# Mutating a minibinder against peptide deformylase

The target is bacterial peptide deformylase: MSVILPVAQRGEEILKIKAAAVAHGEFNSEWLLQLASAMHATMLERNGVGIAAPQVYISKRVIIVASRANPRYPDAPEMDPVVMVNPEVLEFSQETCFGEEGCLSVPNERGEVERAQAVKVRYHTLQGEVVETNFEGFPARIVQHEVDHLDGVLFVDRLSA

The starting binder, 90 residues long, is: DEDEEDEEEYLQMYYLARRIMKMLESGEDLERLKFYIFMFAAMFGLDAADEMAEALKSAKDLEELAEVFRRFLREAASEDFLEFLYRRLR

Folding the sequences together gives this model.
Amino acid sequence: MSVILPVAQRGEEILKIKAAAVAHGEFNSEWLLQLASAMHATMLERNGVGIAAPQVYISKRVIIVASRANPRYPDAPEMDPVVMVNPEVLEFSQETCFGEEGCLSVPNERGEVERAQAVKVRYHTLQGEVVETNFEGFPARIVQHEVDHLDGVLFVDRLSA
Amino acid sequence: DEDEEDEEEYLQMYYLARRIMKMLESGEDLERLKFYIFMFAAMFGLDAADEMAEALKSAKDLEELAEVFRRFLREAASEDFLEFLYRRLR
């Protein structure tokens, strides 16, 4: 069974710093696998569609993107969960869309955020395999939201731009 | 610059260590504490991480976990990091 972790809240410094990359030798490590498992369990307990490691106080570049319908996002499209280590957005589409976002670290607040409609992402699997793939729509929004966490940016920072 | 790289690593270690210390002080759940102490030892390349895993598994209360964490700091952390840590905790 995976442990349910505390979630860092808006205002805490861990959410404001740039997270460190996972070193090449740490793929498949016990700590990385346990982190991903605990992040996933924590996300599910909180009805999240994504989560970033800084939100559970681990300043490493690991995110989960897992769009699915749930009480917080009843219309979210289904996808297989993707764990991304050291994700990089290689390309942002020129087309953007506004969409409603919320965050496990900013309870009771939602807002409309402009994001690229599609992104091309490069990342490593937990096993260290490099993957490049495209996301569009709500999954692309999640990717951009979670990568922002790795750079110390919350969705509320983008509401008044 | 090596000083900037060292400070980034120290900040990552600091925020995790500070979180562990706050959890110990507040009487947090034992399994959460074991998770974070293990993560601290493993992520920061501490040679004793595997050996400390058994100490973490056998720890039965907050006092034992605090001693495991203090041992990690004594045996693995540099004097410079410990100074960095305690200055920022004040």

Every structure here is computed rather than measured, as is every gain, loss or tie in binding.

## The second helix

The first variant has lysine in place of Phe35 and valine in place of Met43, both on the binder's second helix, and is predicted to bind far more weakly than the starting design. Phe35 normally lies against the target's Val3, Leu5, Gln34, Leu35 and Ala38, and Met43 against its Trp31, Ile58 and Lys60. The variant cannot be placed reliably on the target. Burying a charge in a largely hydrophobic patch is a likely cause, although the shorter valine may contribute. The starting design remains the incumbent.

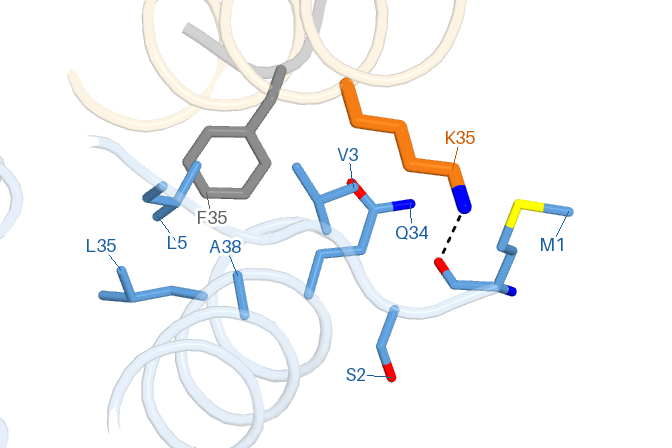
Lysine (orange) in place of Phe35 (gray), with target residues including Val3, Leu5 and Leu35 in blue. These views use one predicted model apiece and draw its polar contacts as dashes; only those that persist from model to model count as bonds in the text.

With valine in place of Arg32 and leucine in place of Met39, predicted binding is essentially unchanged. Arg32 hydrogen bonds to the backbone of target Ile4 and rests on Pro6, whereas valine only grazes that loop. Leucine keeps methionine's contacts with target Trp31 and Ile58, but neither it nor binder Phe35 now reaches target Leu35. These losses seem tolerable, perhaps because position 39 stays hydrophobic. As with any tie, the incumbent is kept.

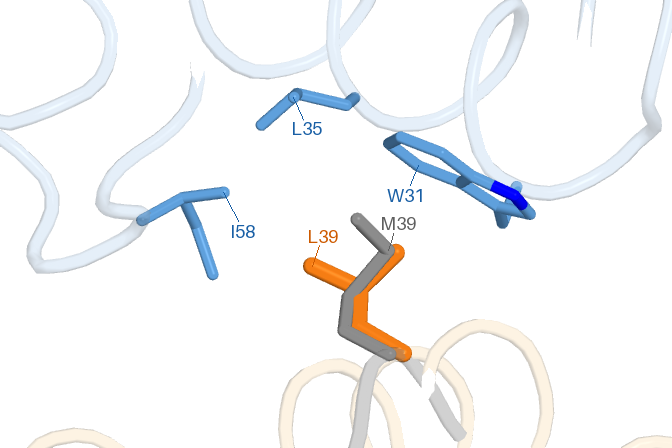
Leucine in place of Met39, beside target Trp31, Leu35 and Ile58.

Glutamate in place of Arg18, on the first helix, together with leucine in place of Phe38 also leaves predicted binding about level. Arg18 only brushes target Glu13, and glutamate finds no lasting partner. Phe38 covers target Glu30, Trp31 and Gln34, while leucine just skims Gln34. Neighboring packing shifts too, so the tie suggests that this ring is dispensable here.

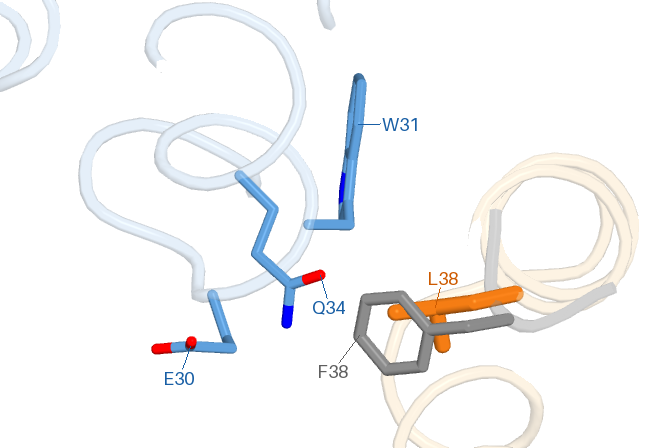
Leucine in place of Phe38, near target Glu30, Trp31 and Gln34.

Arginine in place of Met39, as a lone mutation, is predicted to bind far more weakly. Arginine still meets target Trp31 and Ile58 but loses Leu35, and binder Phe38 and Met43 give up some packing. New polar contacts on the first helix, including a salt bridge from binder Arg19 to target Glu12, do not compensate. The probable cost is stripping water from a charged group to fit it among hydrophobic side chains.

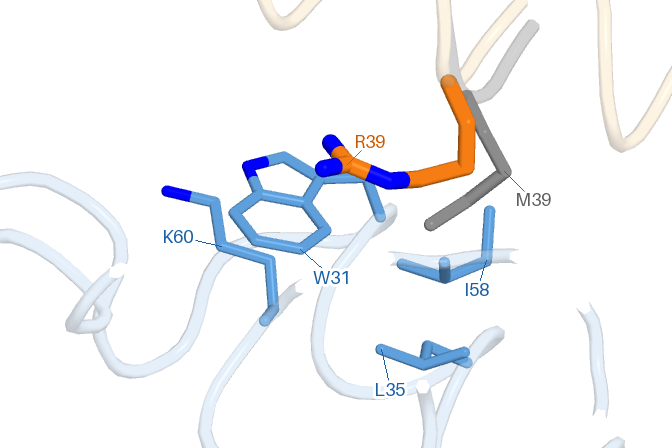
Arginine in place of Met39, with target Trp31, Leu35, Ile58 and Lys60.

## Both helices and the target's loops

The next variant puts arginine in place of Gln12 and phenylalanine in place of Met43, and is predicted to bind more tightly. On the first helix, Gln12 touches only target Ala20; arginine keeps that contact, reaches Ser59 and hydrogen bonds to the backbone of Lys18. Its length and hydrogen-bond donors suit an exposed loop backbone. Phe43 has the same partners as methionine but may fill the space better, so neither mutation can take sole credit. Both pass into the new incumbent.

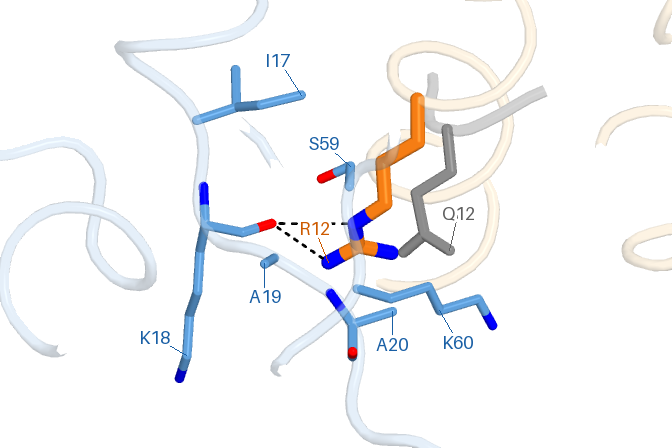
Arginine in place of Gln12, near target Lys18, Ala20 and Ser59.

Alanine in place of Arg32 makes no appreciable difference to predicted binding. The hydrogen bond to target Ile4 disappears, and the methyl group scarcely reaches the loop from Ile4 to Pro6. As with valine earlier, the arginine's contacts appear to be worth little, possibly because water can satisfy that backbone equally well.

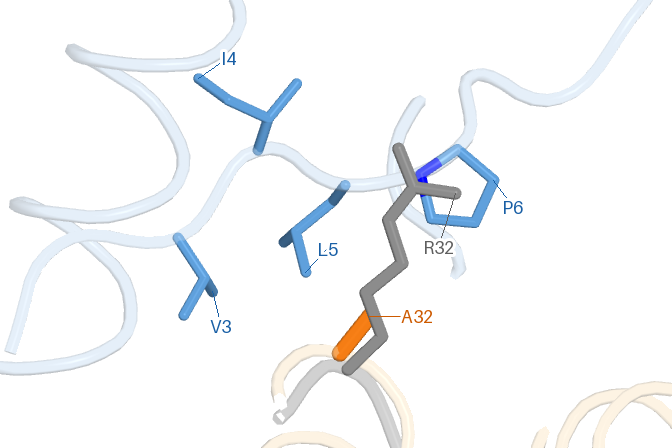
Alanine in place of Arg32, alongside target Val3 through Pro6.

Histidine in place of Arg18 is likewise neutral for predicted binding. A glancing approach to target Glu13 gives way to no persistent contact, as might be expected at the rim of an interface.

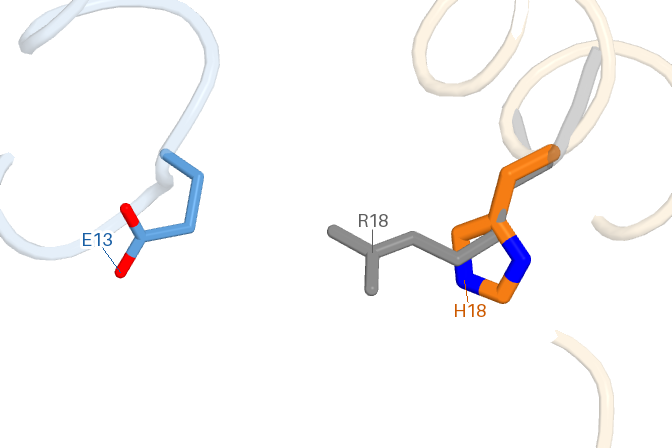
Histidine in place of Arg18, with target Glu13.

A variant with glutamate in place of Arg12 and isoleucine in place of Phe35 is predicted to bind far more weakly. Its bound arrangement is too uncertain to read, so only the old contacts offer clues. Glutamate cannot donate arginine's hydrogen bond to the backbone of target Lys18, and the smaller, branched isoleucine may cover the patch around target Leu5 and Leu35 poorly. Either or both could be responsible.

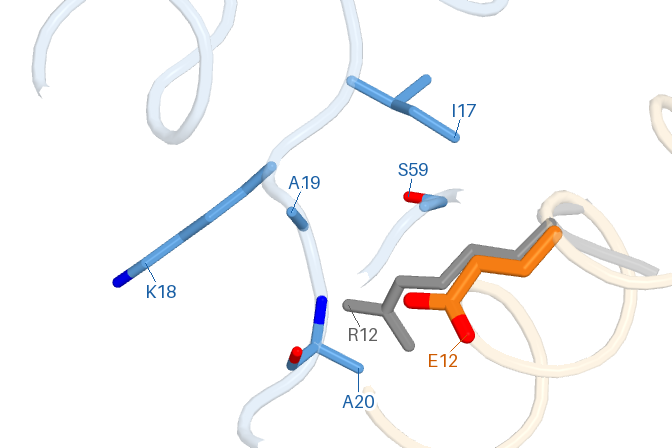
Glutamate in place of Arg12, with target Ile17 through Ala20 and Ser59.

## The hydrophobic center

With tryptophan in place of Met39, the design is predicted to bind more weakly. In this incumbent, methionine touches target Trp31, Gln34, Leu35 and Ile58. The indole exchanges Gln34 for Lys60, while binder Phe35 and Phe38 also lose Gln34, and Phe38 loses target Glu30. Some contacts form elsewhere, but the rigid ring seems to disturb a fit that flexible methionine allows.

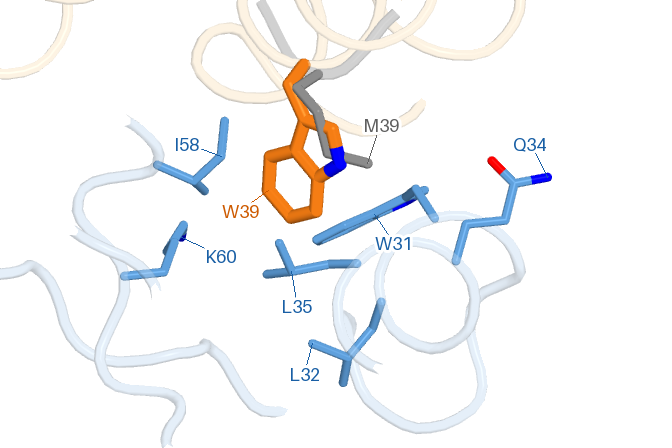
Tryptophan in place of Met39, among target residues including Trp31, Leu35, Ile58 and Lys60.

Tyrosines in place of both Arg32 and Met39 give a variant predicted to bind far more weakly. Tyr32 preserves the contacts with target Ile4 and Pro6 and adds Val3. Tyr39 trades target Gln34 and Leu35 for Lys60, and binder Phe43 comes away from target Trp31 and Ile58. Given the tryptophan result, a bulky ring at 39, now with a hydroxyl to satisfy, is the likelier cause, though Tyr32 is not tested alone.

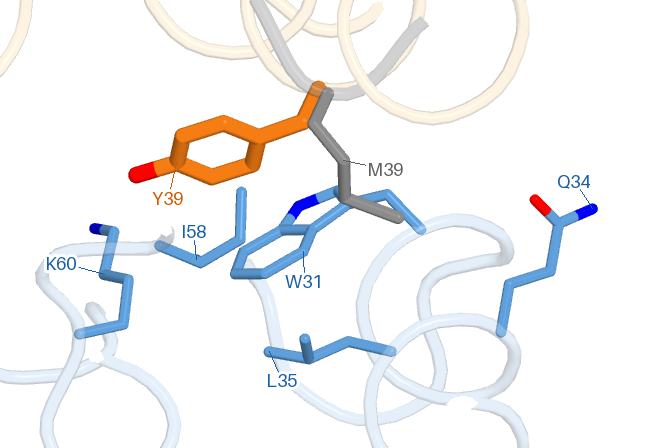
Tyrosine in place of Met39, with target Trp31, Gln34, Leu35, Ile58 and Lys60.

Tryptophan in place of Phe35 is predicted to bind about as tightly as the incumbent. It retains target Val3, Leu5, Leu35 and Ala38 and swaps Gln34 for Ile58. This patch apparently has room for a larger aromatic ring without rewarding it.

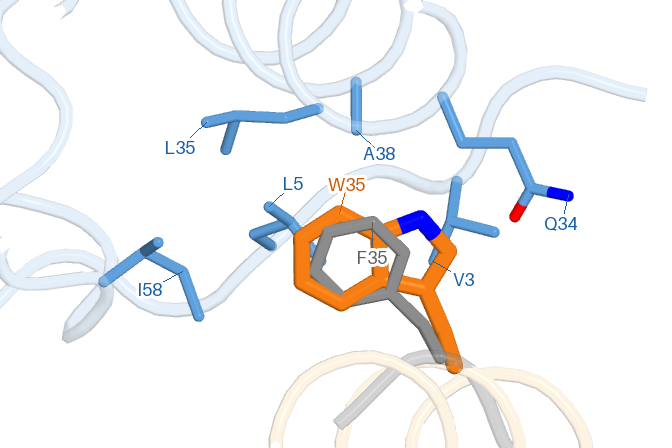
Tryptophan in place of Phe35, near target Val3, Leu5, Leu35, Ala38 and Ile58.

## The flanks of the interface

Predicted binding holds steady with tryptophan in place of Arg19. Arginine lies against target Tyr57 from the first helix, and the indole touches both Tyr57 and Pro6. The positive charge therefore seems unnecessary here.

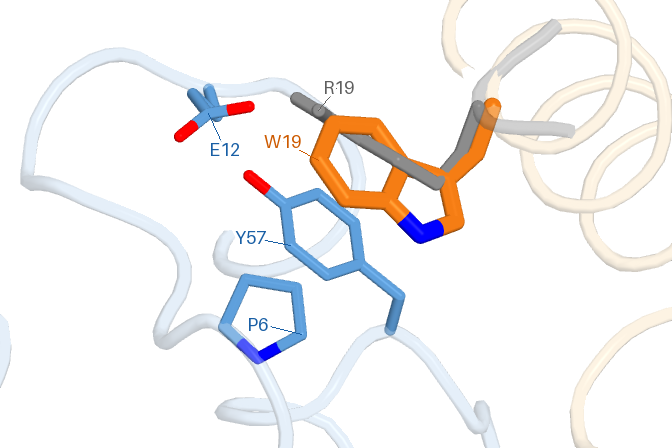
Tryptophan in place of Arg19, with target Pro6, Glu12 and Tyr57.

Leucine in place of Glu31, on the second helix, also leaves predicted affinity where it was. Both side chains merely graze target Val3, so the added hydrophobic surface probably has little to bury itself against.

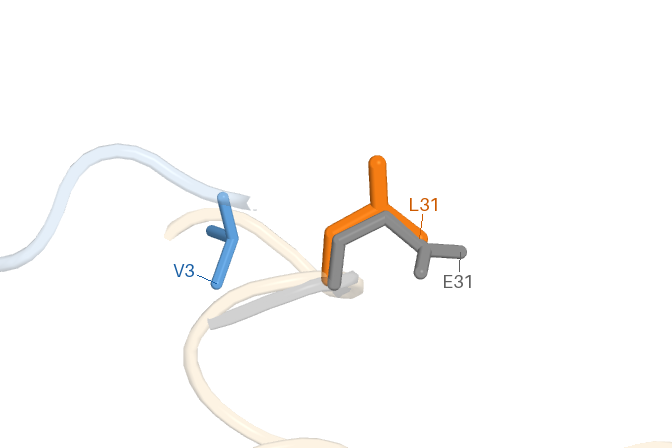
Leucine in place of Glu31, beside target Val3.

Combining glutamate in place of Leu16 with serine in place of Phe38 yields a variant predicted to bind more weakly. Leu16 sits on target Ile58, whereas glutamate only brushes Tyr57, and neighboring binder Tyr15 loses target Ile14 and Ile17. Serine keeps just a faint contact with target Gln34. Leucine at 38 gives up similar packing without evident cost, which points toward the charge at 16, but serine is smaller and more polar and may share the blame.

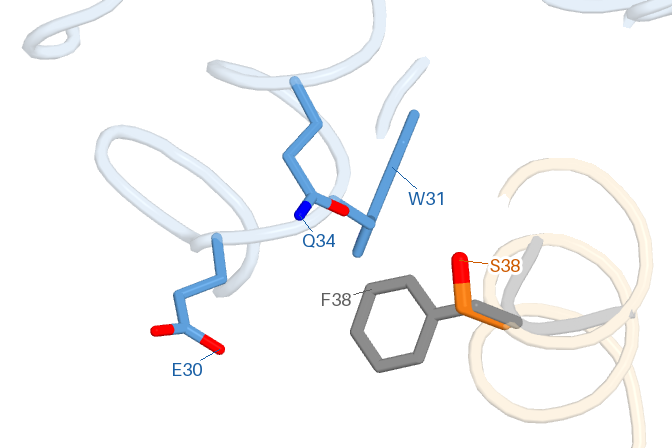
Serine in place of Phe38, with target Glu30, Trp31 and Gln34.

Alanine in place of Leu46, on the third helix, is predicted to bind more tightly. Leucine has no consistent target contact, but the alanine's backbone hydrogen bonds to target Glu26. Binder Ala49 now meets target Trp31, and Arg12 reaches target Ile17, although Met39 loses target Gln34 and Phe43 loses Trp31 and Ile58. Removing bulk plausibly lets the third helix settle closer. This variant becomes the incumbent.

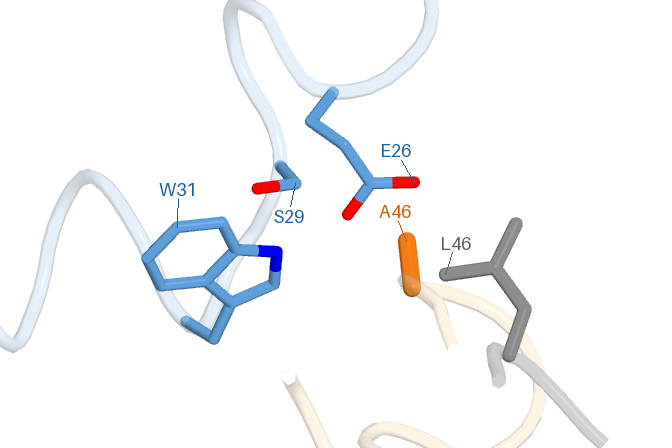
Alanine in place of Leu46, near target Glu26, Ser29 and Trp31.

With leucine in place of Tyr15 and lysine in place of Arg19, predicted binding is much the same. Leucine keeps target Glu13 and Ile14 but loses Ile17, while lysine keeps Tyr57 but loses Pro6, which Arg19 touches in this incumbent. A salt bridge the incumbent makes between binder Arg18 and target Glu13 also goes. Binder Leu11 picks up target Ile17, perhaps offsetting the losses. Neither mutation is retained.

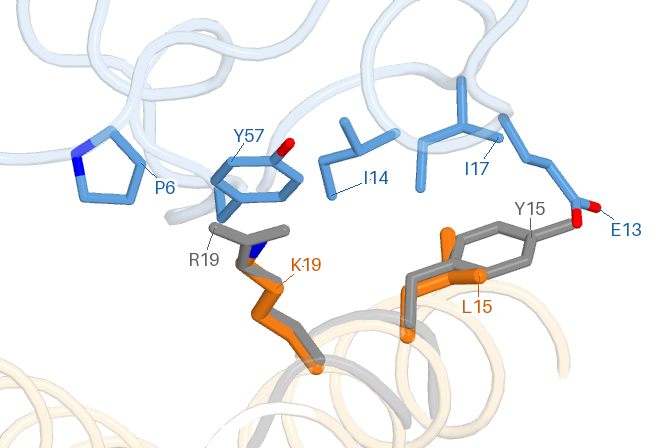
Leucine in place of Tyr15 and lysine in place of Arg19, with target Pro6, Glu13, Ile14, Ile17 and Tyr57.

## The whole interface

The best design, predicted to bind more tightly than the start through a confidently modelled interface, carries Arg12, Phe43 and Ala46: DEDEEDEEEYLRMYYLARRIMKMLESGEDLERLKFYIFMFAAFFGADAADEMAEALKSAKDLEELAEVFRRFLREAASEDFLEFLYRRLR

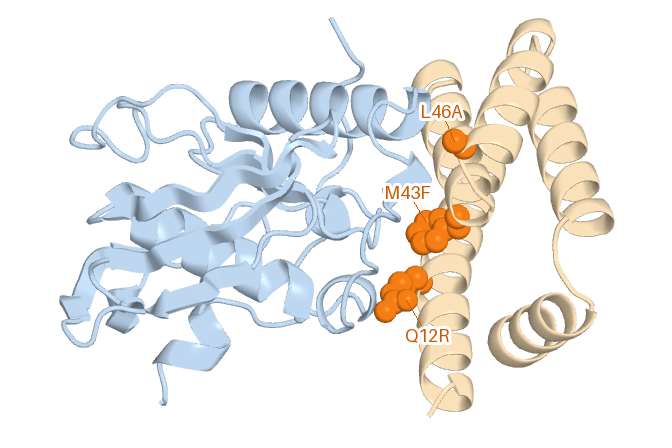
The final complex, with the target pale blue, the binder pale orange and the side chains that differ from the start as orange spheres.

The predictions favor a hydrophobic second helix laid across the target's Leu5, Trp31, Leu35 and Ile58. Binder position 35 does best with an aromatic ring, phenylalanine or tryptophan, and position 39 with a medium-sized nonpolar side chain, methionine or leucine. Binder Tyr36 packs into the same region and hydrogen bonds to the backbone of target Val56, though no variant tests it.

Around that center, they favor leucine at 16 against target Ile58, arginine at 12 reaching the backbone of target Lys18 (introduced together with Phe43), and a small residue at 46, near target Glu26. Binder positions 18, 19, 31 and 32 allow some latitude, and 15 and 38 accept leucine. The clearest things to avoid are arginine or a bulky ring at 39. On the less certain evidence of paired mutations, the predictions also disfavor lysine or isoleucine at 35 and glutamate at 12 or 16.